The target is an HMA domain-containing protein from Roseateles, possibly a single domain of it.

Target sequence (residues written without a prefix): MNSYDFKLPDMSCGHCVASITAAMAELDAQAALDFKRDTRELQVKTELPREAVAAALSEAGYPPAP

Starting antibody Fv (heavy chain H: and light chain L:, each numbered sequentially): VH: EVTLKESGPALVKPTQTLTLTCTFSGFDFSTTAGLIGWIRQPPGKALEWLANILPRDGKYYNPSLKNRLTISKDTSKNQVVLTMTNMDPVDTATYYCARVDSSNRTVWGQGTMVTVSS VL: DIQMTQSPSSLSASVGDRVTITCLASEDIDDDLAWYQQKPGKAPKLLIYAADNLESGVPSRFSGSGSGTDYTLTISSLQPEDFATYYCQQYKTLLFTFGGGTKVEIK

The predicted pose of the binder on its target:
């Protein structure tokens, strides 16, 4: 189980969180998500590589910051 | 700049299916965060949300109407389409499409009036 | 789904009055609230997003406040162009809901 931290500059609202949640469930239904809306950060716990998670976030319209 | 325009019939008979098209420009729906939604307003009454569609084709409907609504997109034509079945005179309203960004800042079409009468 | 109760449904006020409109959400919406102004025959116009952020070009006499379930739109000094219907809208989820509207009329 890997743990990744992302900064998501475009994640500023409740429907953003819902959209990201749906995209992550499609990628990995077992992933655990911890949203920090005040800092626009997301922690993802998954067995998938970081690159796969980052790609799915970008395809949902929420490209992670470097 | 983002623009949206609704098109479809002005008059529909009861029981018929309404098809409305939202033609948009000024953003790339397939790669930009946010959504396109449909909202209606009967004359003199409140706004009622109908449906949302996401770039990844997630579709969300007003629970009271979900059995009658279908939303779809054609990104090659910059269009979103709403279909509503079994129209009734109570469905007479102005129908709007709107672009909603990741901050919930919104741009609305001008609206199209749909009258349902026998 | 999340219910939005807006009050009052209508009010009469004079130019220069301070006007307060409230929305109550059926559950915590974490500041995911917008306020719209609508004039007859026109599409709604966004005034405020994220409960208290003023949209570009909206006069500073408009302000939003509140948190959790209780939200307020305030017009500090009503102007002739502010006679309109106002709506709140929650966007905590992908199932949006609007308040019932508040019609602000000239006294």
């Amino acid at each position: 189980m890997n743990s990744y931290d992302f900064k998501l500059p475009d994640m500023s609202c409740g429907h953003c969180v819902a959209s990201i949640t749906a995209a992550m469930a499609e990628l990995d239904a077992q992933a655990a998500l911890d949203f920090k809306r005040d800092t626009r950060e997301l922690q993802v716990k998954t067995e998938l590589p970081r690159e796969a998670v980052a790609a799915a976030l970008s395809e949902a319209g929420y490209p992670p910051a470097p | 700049e983002v623009t949206l325009k609704e098109s479809g019939p002005a008059l529909v008979k009861p029981t018929q299916t309404l098809t409305l098209t939202c033609t948009f420009s000024g953003f790339d729906f397939s790669t930009t965060a946010g959504l396109i939604g449909w909202i209606r307003q009967p004359p003199g009454k409140a706004l009622e949300w109908l449906a949302n569609i996401l770039p990844r084709d997630g579709k969300y409907y007003n629970p009271s109407l979900k059995n009658r609504l279908t939303i779809s997109k054609d990104t090659s034509k910059n269009q979103v389409v709403l279909t509503m079945t079994n129209m009734d005179p109570v469905d007479t309203a102005t129908y709007y499409c709107a672009r909603v960004d990741s901050s919930n800042r919104t741009v609305w079409g001008q609206g199209t009036m749909v009258t349902v009468s026998s | 789904d999340i219910q939005m109760t807006q009050s009052p449904s209508s009010l009469s006020a004079s130019v220069g009055d301070r006007v307060t409109i409230t929305c109550l959400a059926s559950e915590d919406i974490d500041d995911d609230l917008a306020w719209y102004q609508q004039k007859p025959g026109k599409a709604p116009k966004l005034l405020i997003y994220a409960a208290d952020n003023l949209e570009s070009g909206v006069p500073s006499r408009f302000s939003g406040s509140g948190s959790g379930t209780d939200y307020t739109l305030t017009i500090s000094s009503l102007q002739p162009e502010d006679f309109a219907t106002y709506y709140c809208q929650q966007y905590k989820t992908l199932l949006f809901t609007f308040g019932g509207g508040t019609k602000v009329e000239i006294k």

Every structure and binding verdict here comes from computation, not from experiment.

## Mutant 1: L:L94F

With L:L94F, predicted binding deteriorates sharply versus the starting design, which remains the baseline. In CDR-L3, the leucine rests against the target's helical residues H15 and A18. With phenylalanine, the antibody cannot be placed reliably on the target, so the new contacts are unknown. The larger, rigid ring may not fit beside the helix.

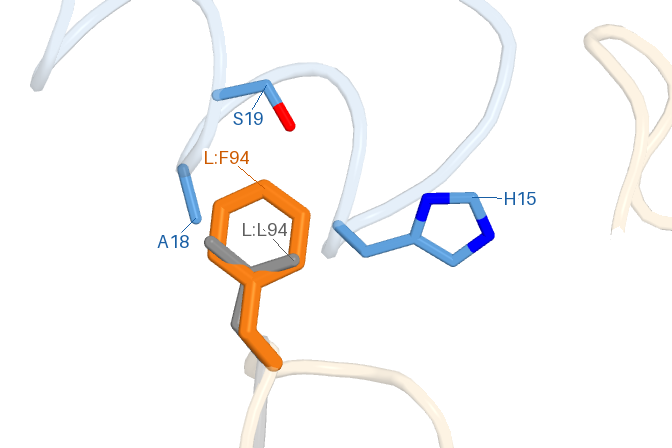
L:L94F is overlaid on the baseline pose, with the old side chain in gray, the new one in orange, and target residues H15, A18 and S19 in blue. Throughout, dashed lines are the polar contacts of just the one model drawn; the text goes by what most predictions agree on, which may be fewer bonds.

## Mutant 2: H:D101E

Once H:D101E is in the sequence, affinity is expected to be essentially unchanged, and the mutation is not kept. The CDR-H3 aspartate hydrogen-bonds to H15 through its backbone, whereas glutamate only grazes that residue. H:V100 gains contact with H15, but H:S103 loses its hydrogen bond to S12 and L:D32 no longer lies against C13. These shifts may roughly cancel.

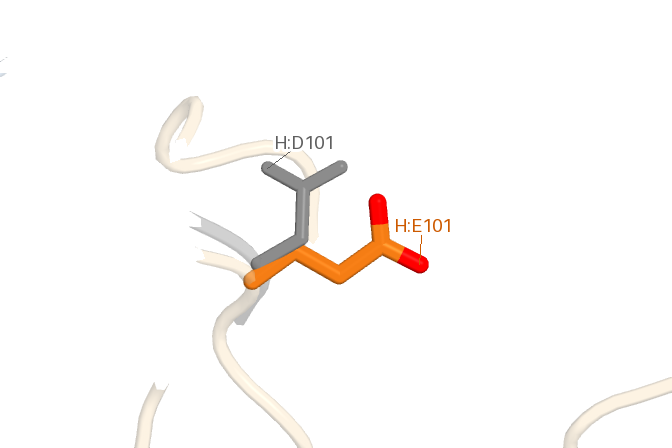
H:D101E is shown with no target residue near enough to draw.

## Mutant 3: L:D32S

Carrying L:D32S, the antibody is predicted to be a much weaker binder than the baseline, so aspartate stays. This CDR-L1 residue sits against C13, hydrogen-bonds to the G14 backbone and forms a salt bridge with R37. The mutant yields no dependable model of the complex. Serine is neutral and shorter, so it probably cannot link G14 and R37 as a carboxylate does.

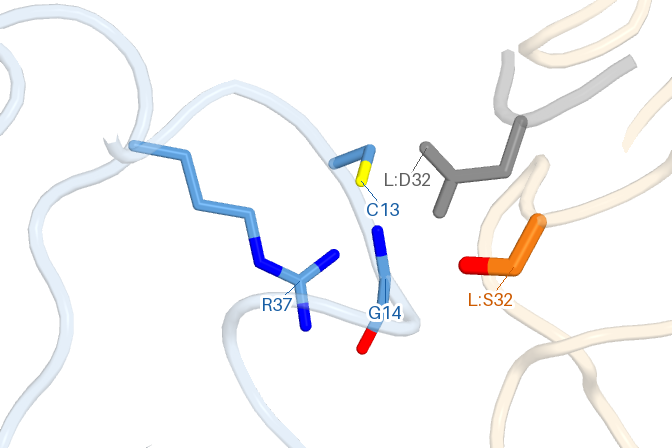
L:D32S is shown with target residues C13, G14 and R37.

## Mutant 4: H:T31L

Incorporating H:T31L is not expected to alter affinity appreciably, and the baseline stands. Threonine and leucine both just brush G61 from CDR-H1, suggesting that the added hydrophobic bulk has little to bury itself against. Elsewhere, H:N104 gains packing against H15 while L:D32 loses its contact with C13.

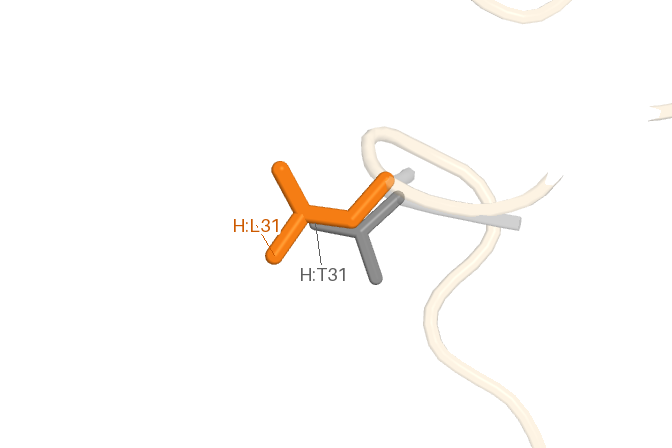
H:T31L is shown with no target residue in drawing range.

## Mutant 5: L:D30W

The L:D30W mutant underperforms the baseline in predicted binding and is set aside. Like L:D32, this CDR-L1 aspartate forms a salt bridge with R37. Tryptophan replaces the negative charge with a bulky ring, and the mutant's position on the target is uncertain. Loss of the charge pair is a plausible cause, though size may also matter.

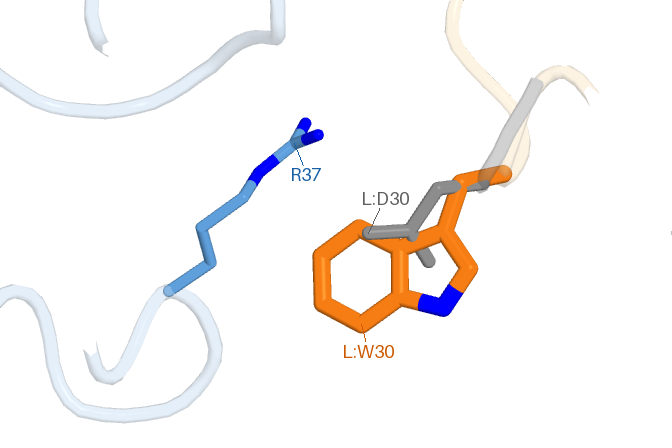
L:D30W is shown with target residue R37.

## Mutant 6: H:L54V

For H:L54V, the computed binding verdict is strongly favorable, and this mutant becomes the baseline. Leucine in CDR-H2 presses against the helical residue S19, which the shorter valine hardly reaches. New packing appears elsewhere: H:R56 meets A23, and H:V100 and H:N104 meet H15. Trimming the side chain may let the heavy-chain loops settle more closely on the target, more than repaying the local contact it gives up.

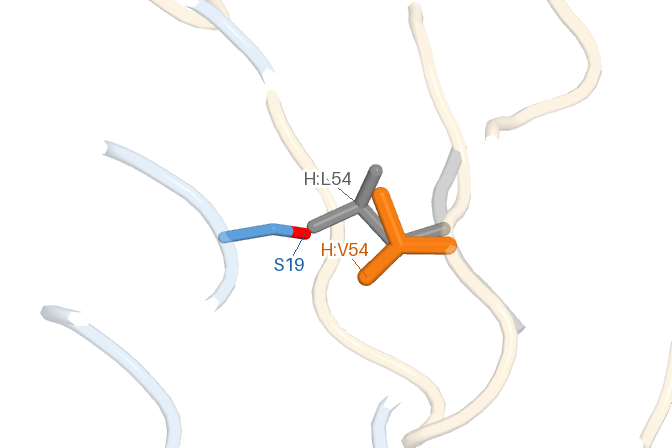
H:L54V is shown with target residue S19.

## Mutant 7: H:R56N

With H:R56N, predicted binding improves over the baseline, and the mutation is carried forward with H:L54V. The CDR-H2 arginine touches A23 and forms salt bridges with E26 and E59. Asparagine gives these up and nestles against E59 and A60. Surface salt bridges often yield little once desolvation and lost flexibility are paid for, which may explain why a compact polar residue does better.

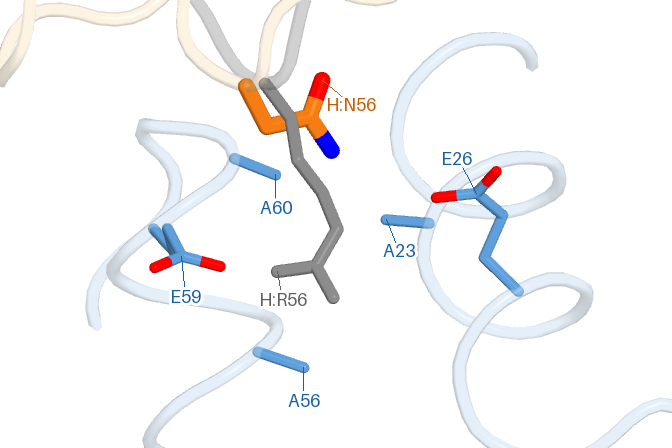
H:R56N is shown with target residues A23, E26, A56, E59 and A60.

## Mutant 8: L:D32S

Once L:D32S is in the updated sequence, affinity is expected to be far lower, and the mutation is again dropped. The baseline aspartate still bonds to the G14 backbone and pairs with R37, while serine again leaves the binding mode unresolved. The heavy-chain gains apparently cannot substitute for this light-chain anchor.

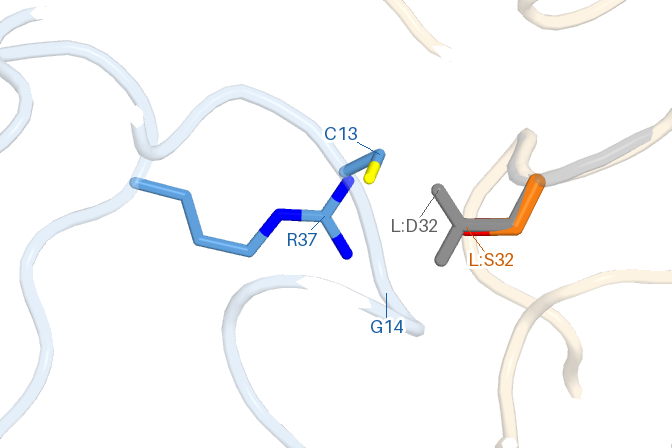
L:D32S is overlaid on the baseline pose beside target residues C13, G14 and R37.

## Mutant 9: H:N104H

Carrying H:N104H, the antibody is modelled as a weaker binder than the baseline, so asparagine stays. Either residue at this CDR-H3 position lies against H15 and hydrogen-bonds to it. The difference appears nearby, where the backbone of H:D101 loses its hydrogen bond to H15. The larger imidazole may preserve its own contacts while nudging H15 or the loop out of alignment.

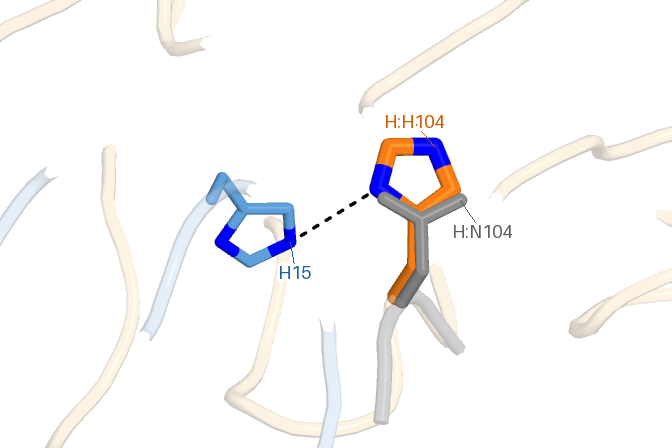
H:N104H is shown with target residue H15.

## Mutant 10: H:P55R

Incorporating H:P55R is predicted to reduce affinity greatly, and the baseline is unchanged. The CDR-H2 proline rests on A60. Arginine instead hydrogen-bonds to the backbones of S58 and E59 and lies along E59 and G61. Meanwhile, H:A33 trades its main-chain hydrogen bond with the G61 backbone for simple packing. That loss, perhaps together with the loss of proline's rigidity, seems to outweigh the new bonds.

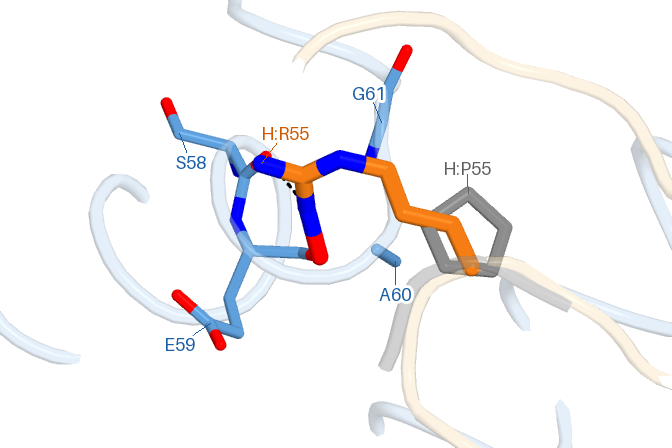
H:P55R is shown with target residues S58, E59, A60 and G61.

## Mutant 11: H:T31Q

The H:T31Q mutant's computed binding parallels the baseline's, and threonine is retained. Threonine only skims G61, and glutamine finds no lasting partner on the target. Together with the leucine result, this suggests that H:31 is peripheral and tolerates both polar and hydrophobic side chains.

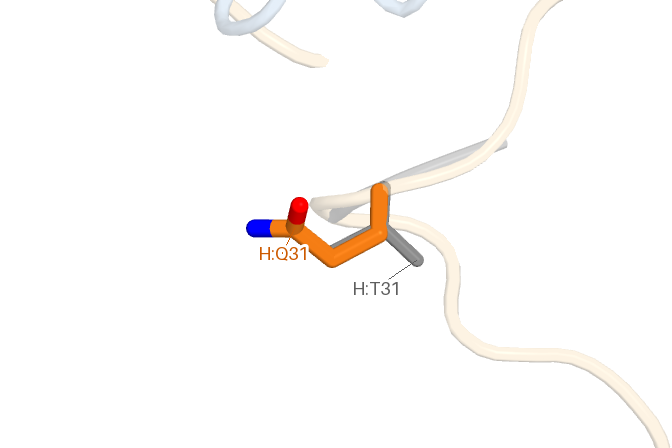
H:T31Q is shown with no target residue close enough to appear.

## Mutant 12: L:Y91L

For L:Y91L, the predicted binding verdict is favorable, and the mutation joins H:L54V and H:R56N in the baseline. The CDR-L3 tyrosine leans on C13 and H15 while its backbone hydrogen-bonds to that of H15. Leucine loses the packing but keeps the bond, and neighboring L:K92 gains its own main-chain bond to the H15 backbone. Removing the ring probably lets the loop line up better with the target's main chain.

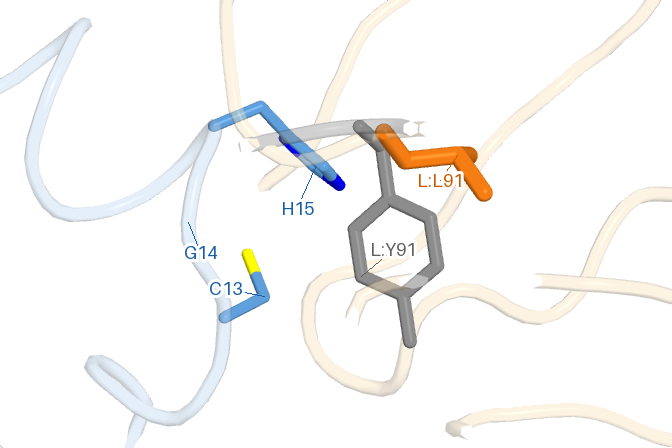
L:Y91L is shown with target residues C13, G14 and H15.

## Mutant 13: L:L91I

With L:L91I, modelled binding deteriorates versus the baseline, so leucine stays. Isoleucine retains the backbone bond to H15 and adds packing against it, but L:F96 loses its own contact there. Branching close to the backbone may crowd the site. Both tyrosine and isoleucine press on H15 and fare worse than leucine, suggesting that this side chain does best by leaving H15 room.

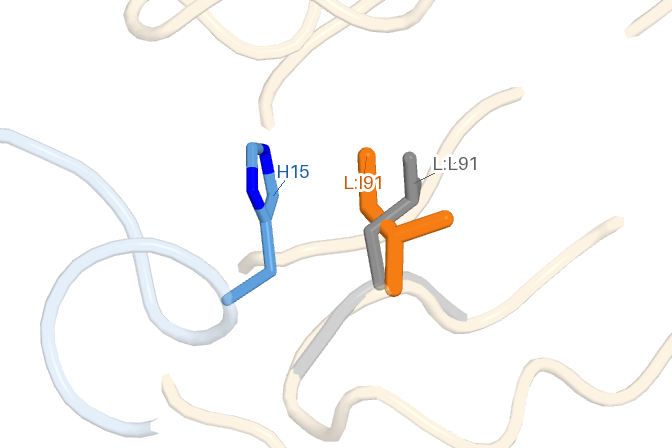
L:L91I is shown with target residue H15.

## Mutant 14: H:S30Q

Once H:S30Q is in the sequence, affinity is expected to stay about the same, and the mutation is not adopted. Serine and glutamine each make only glancing contact with E59 from CDR-H1. The extra reach seems to find nothing useful at this edge of the interface.

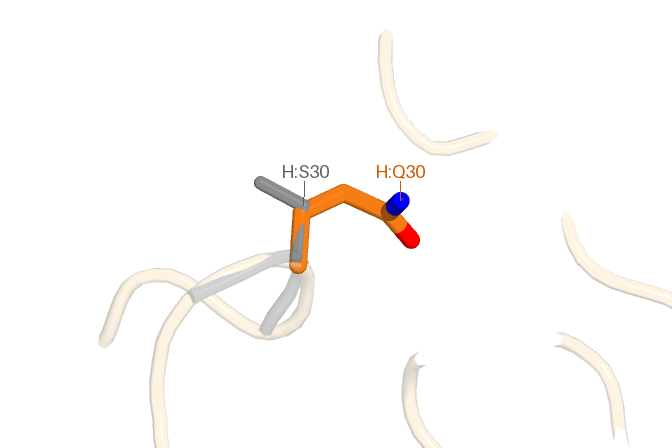
H:S30Q is shown with no target residue near enough to include.

## Mutant 15: H:N56S

Carrying H:N56S, the antibody is predicted to bind more weakly than the baseline, which keeps asparagine. Asparagine contacts E59 and A60, while serine holds on to A60 alone. Shrinking this position is therefore not helpful in itself: asparagine appears to offer enough reach for E59 without arginine's length and charge.

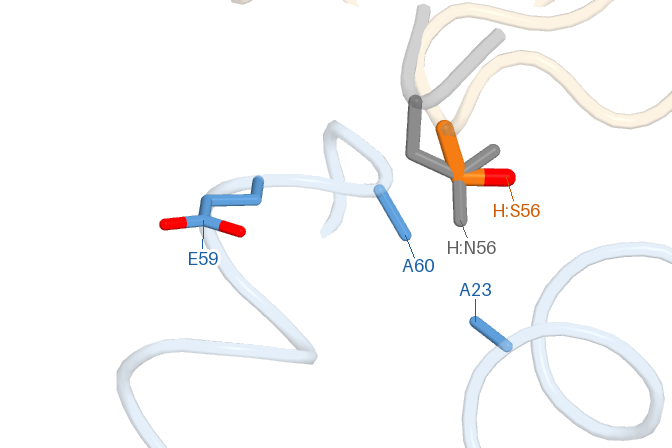
H:N56S is shown with target residues A23, E59 and A60.

## Mutant 16: H:P55R

Incorporating H:P55R, now alongside L:Y91L, is again expected to reduce affinity sharply, and proline stays. Arginine once more replaces the A60 contact with bonds to the S58 and E59 backbones and packing against E59 and G61. H:A33 again exchanges its backbone bond to G61 for packing, and this time also loses contact with D10. The repeated pattern suggests that arginine makes its contacts at the expense of CDR-H1.

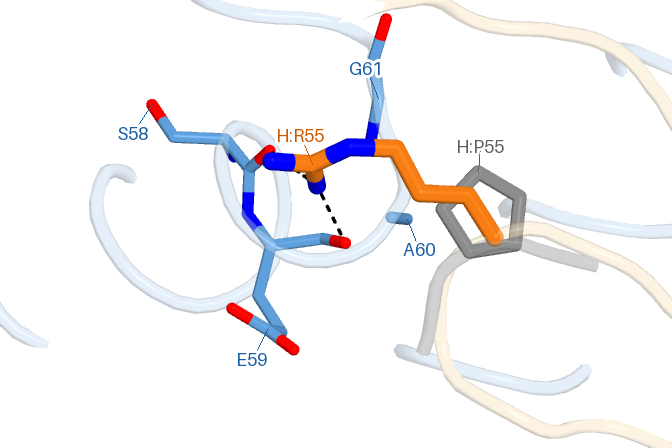
H:P55R is shown beside target residues S58, E59, A60 and G61.

## Final design

The best design overall carries H:L54V, H:R56N and L:Y91L. It is predicted to bind far better than the starting antibody, and its interface is modelled with confidence.

Final sequence: VH: EVTLKESGPALVKPTQTLTLTCTFSGFDFSTTAGLIGWIRQPPGKALEWLANIVPNDGKYYNPSLKNRLTISKDTSKNQVVLTMTNMDPVDTATYYCARVDSSNRTVWGQGTMVTVSS VL: DIQMTQSPSSLSASVGDRVTITCLASEDIDDDLAWYQQKPGKAPKLLIYAADNLESGVPSRFSGSGSGTDYTLTISSLQPEDFATYYCQQLKTLLFTFGGGTKVEIK

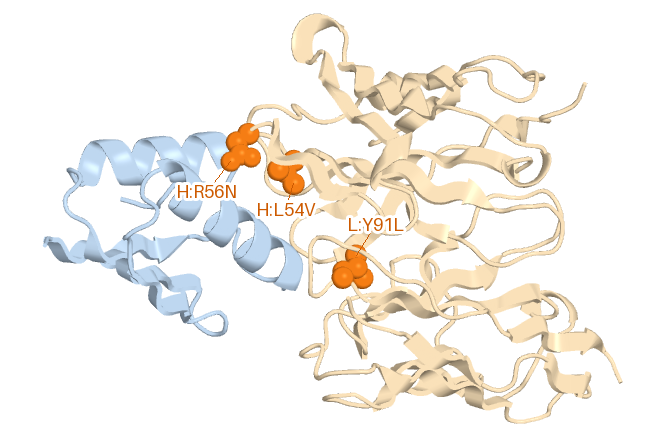
The whole final complex is shown with the target in pale blue, the antibody in pale orange, and the side chains that differ from the start as orange spheres.

## What the predictions favor

The modelled interface centers on the target's H15. H:L35, H:V100, L:L94 and L:F96 surround it with hydrophobic side chains, while H:N104 and the backbones of H:D101, L:L91 and L:K92 supply hydrogen bonds. Here the predictions favor leucine over tyrosine or isoleucine at L:91, leucine over phenylalanine at L:94, and asparagine over histidine at H:104. Facing R37, they favor aspartate at L:30 and especially at L:32, which also holds the G14 backbone.

In CDR-H2, the preferred side chains are compact: valine at H:54, proline at H:55 against A60, and asparagine at H:56 against E59 and A60. This arrangement accommodates the backbone bond between H:A33 and G61. The substitutions tried at H:30, H:31 and H:101 make little predicted difference.

The predictions argue against removing the acidic partners of R37, adding bulk around H15, shortening H:56 to serine, or placing arginine at H:55. They favor side chains that let the loops keep their backbone hydrogen bonds to the target, even when a larger residue would make more contacts of its own.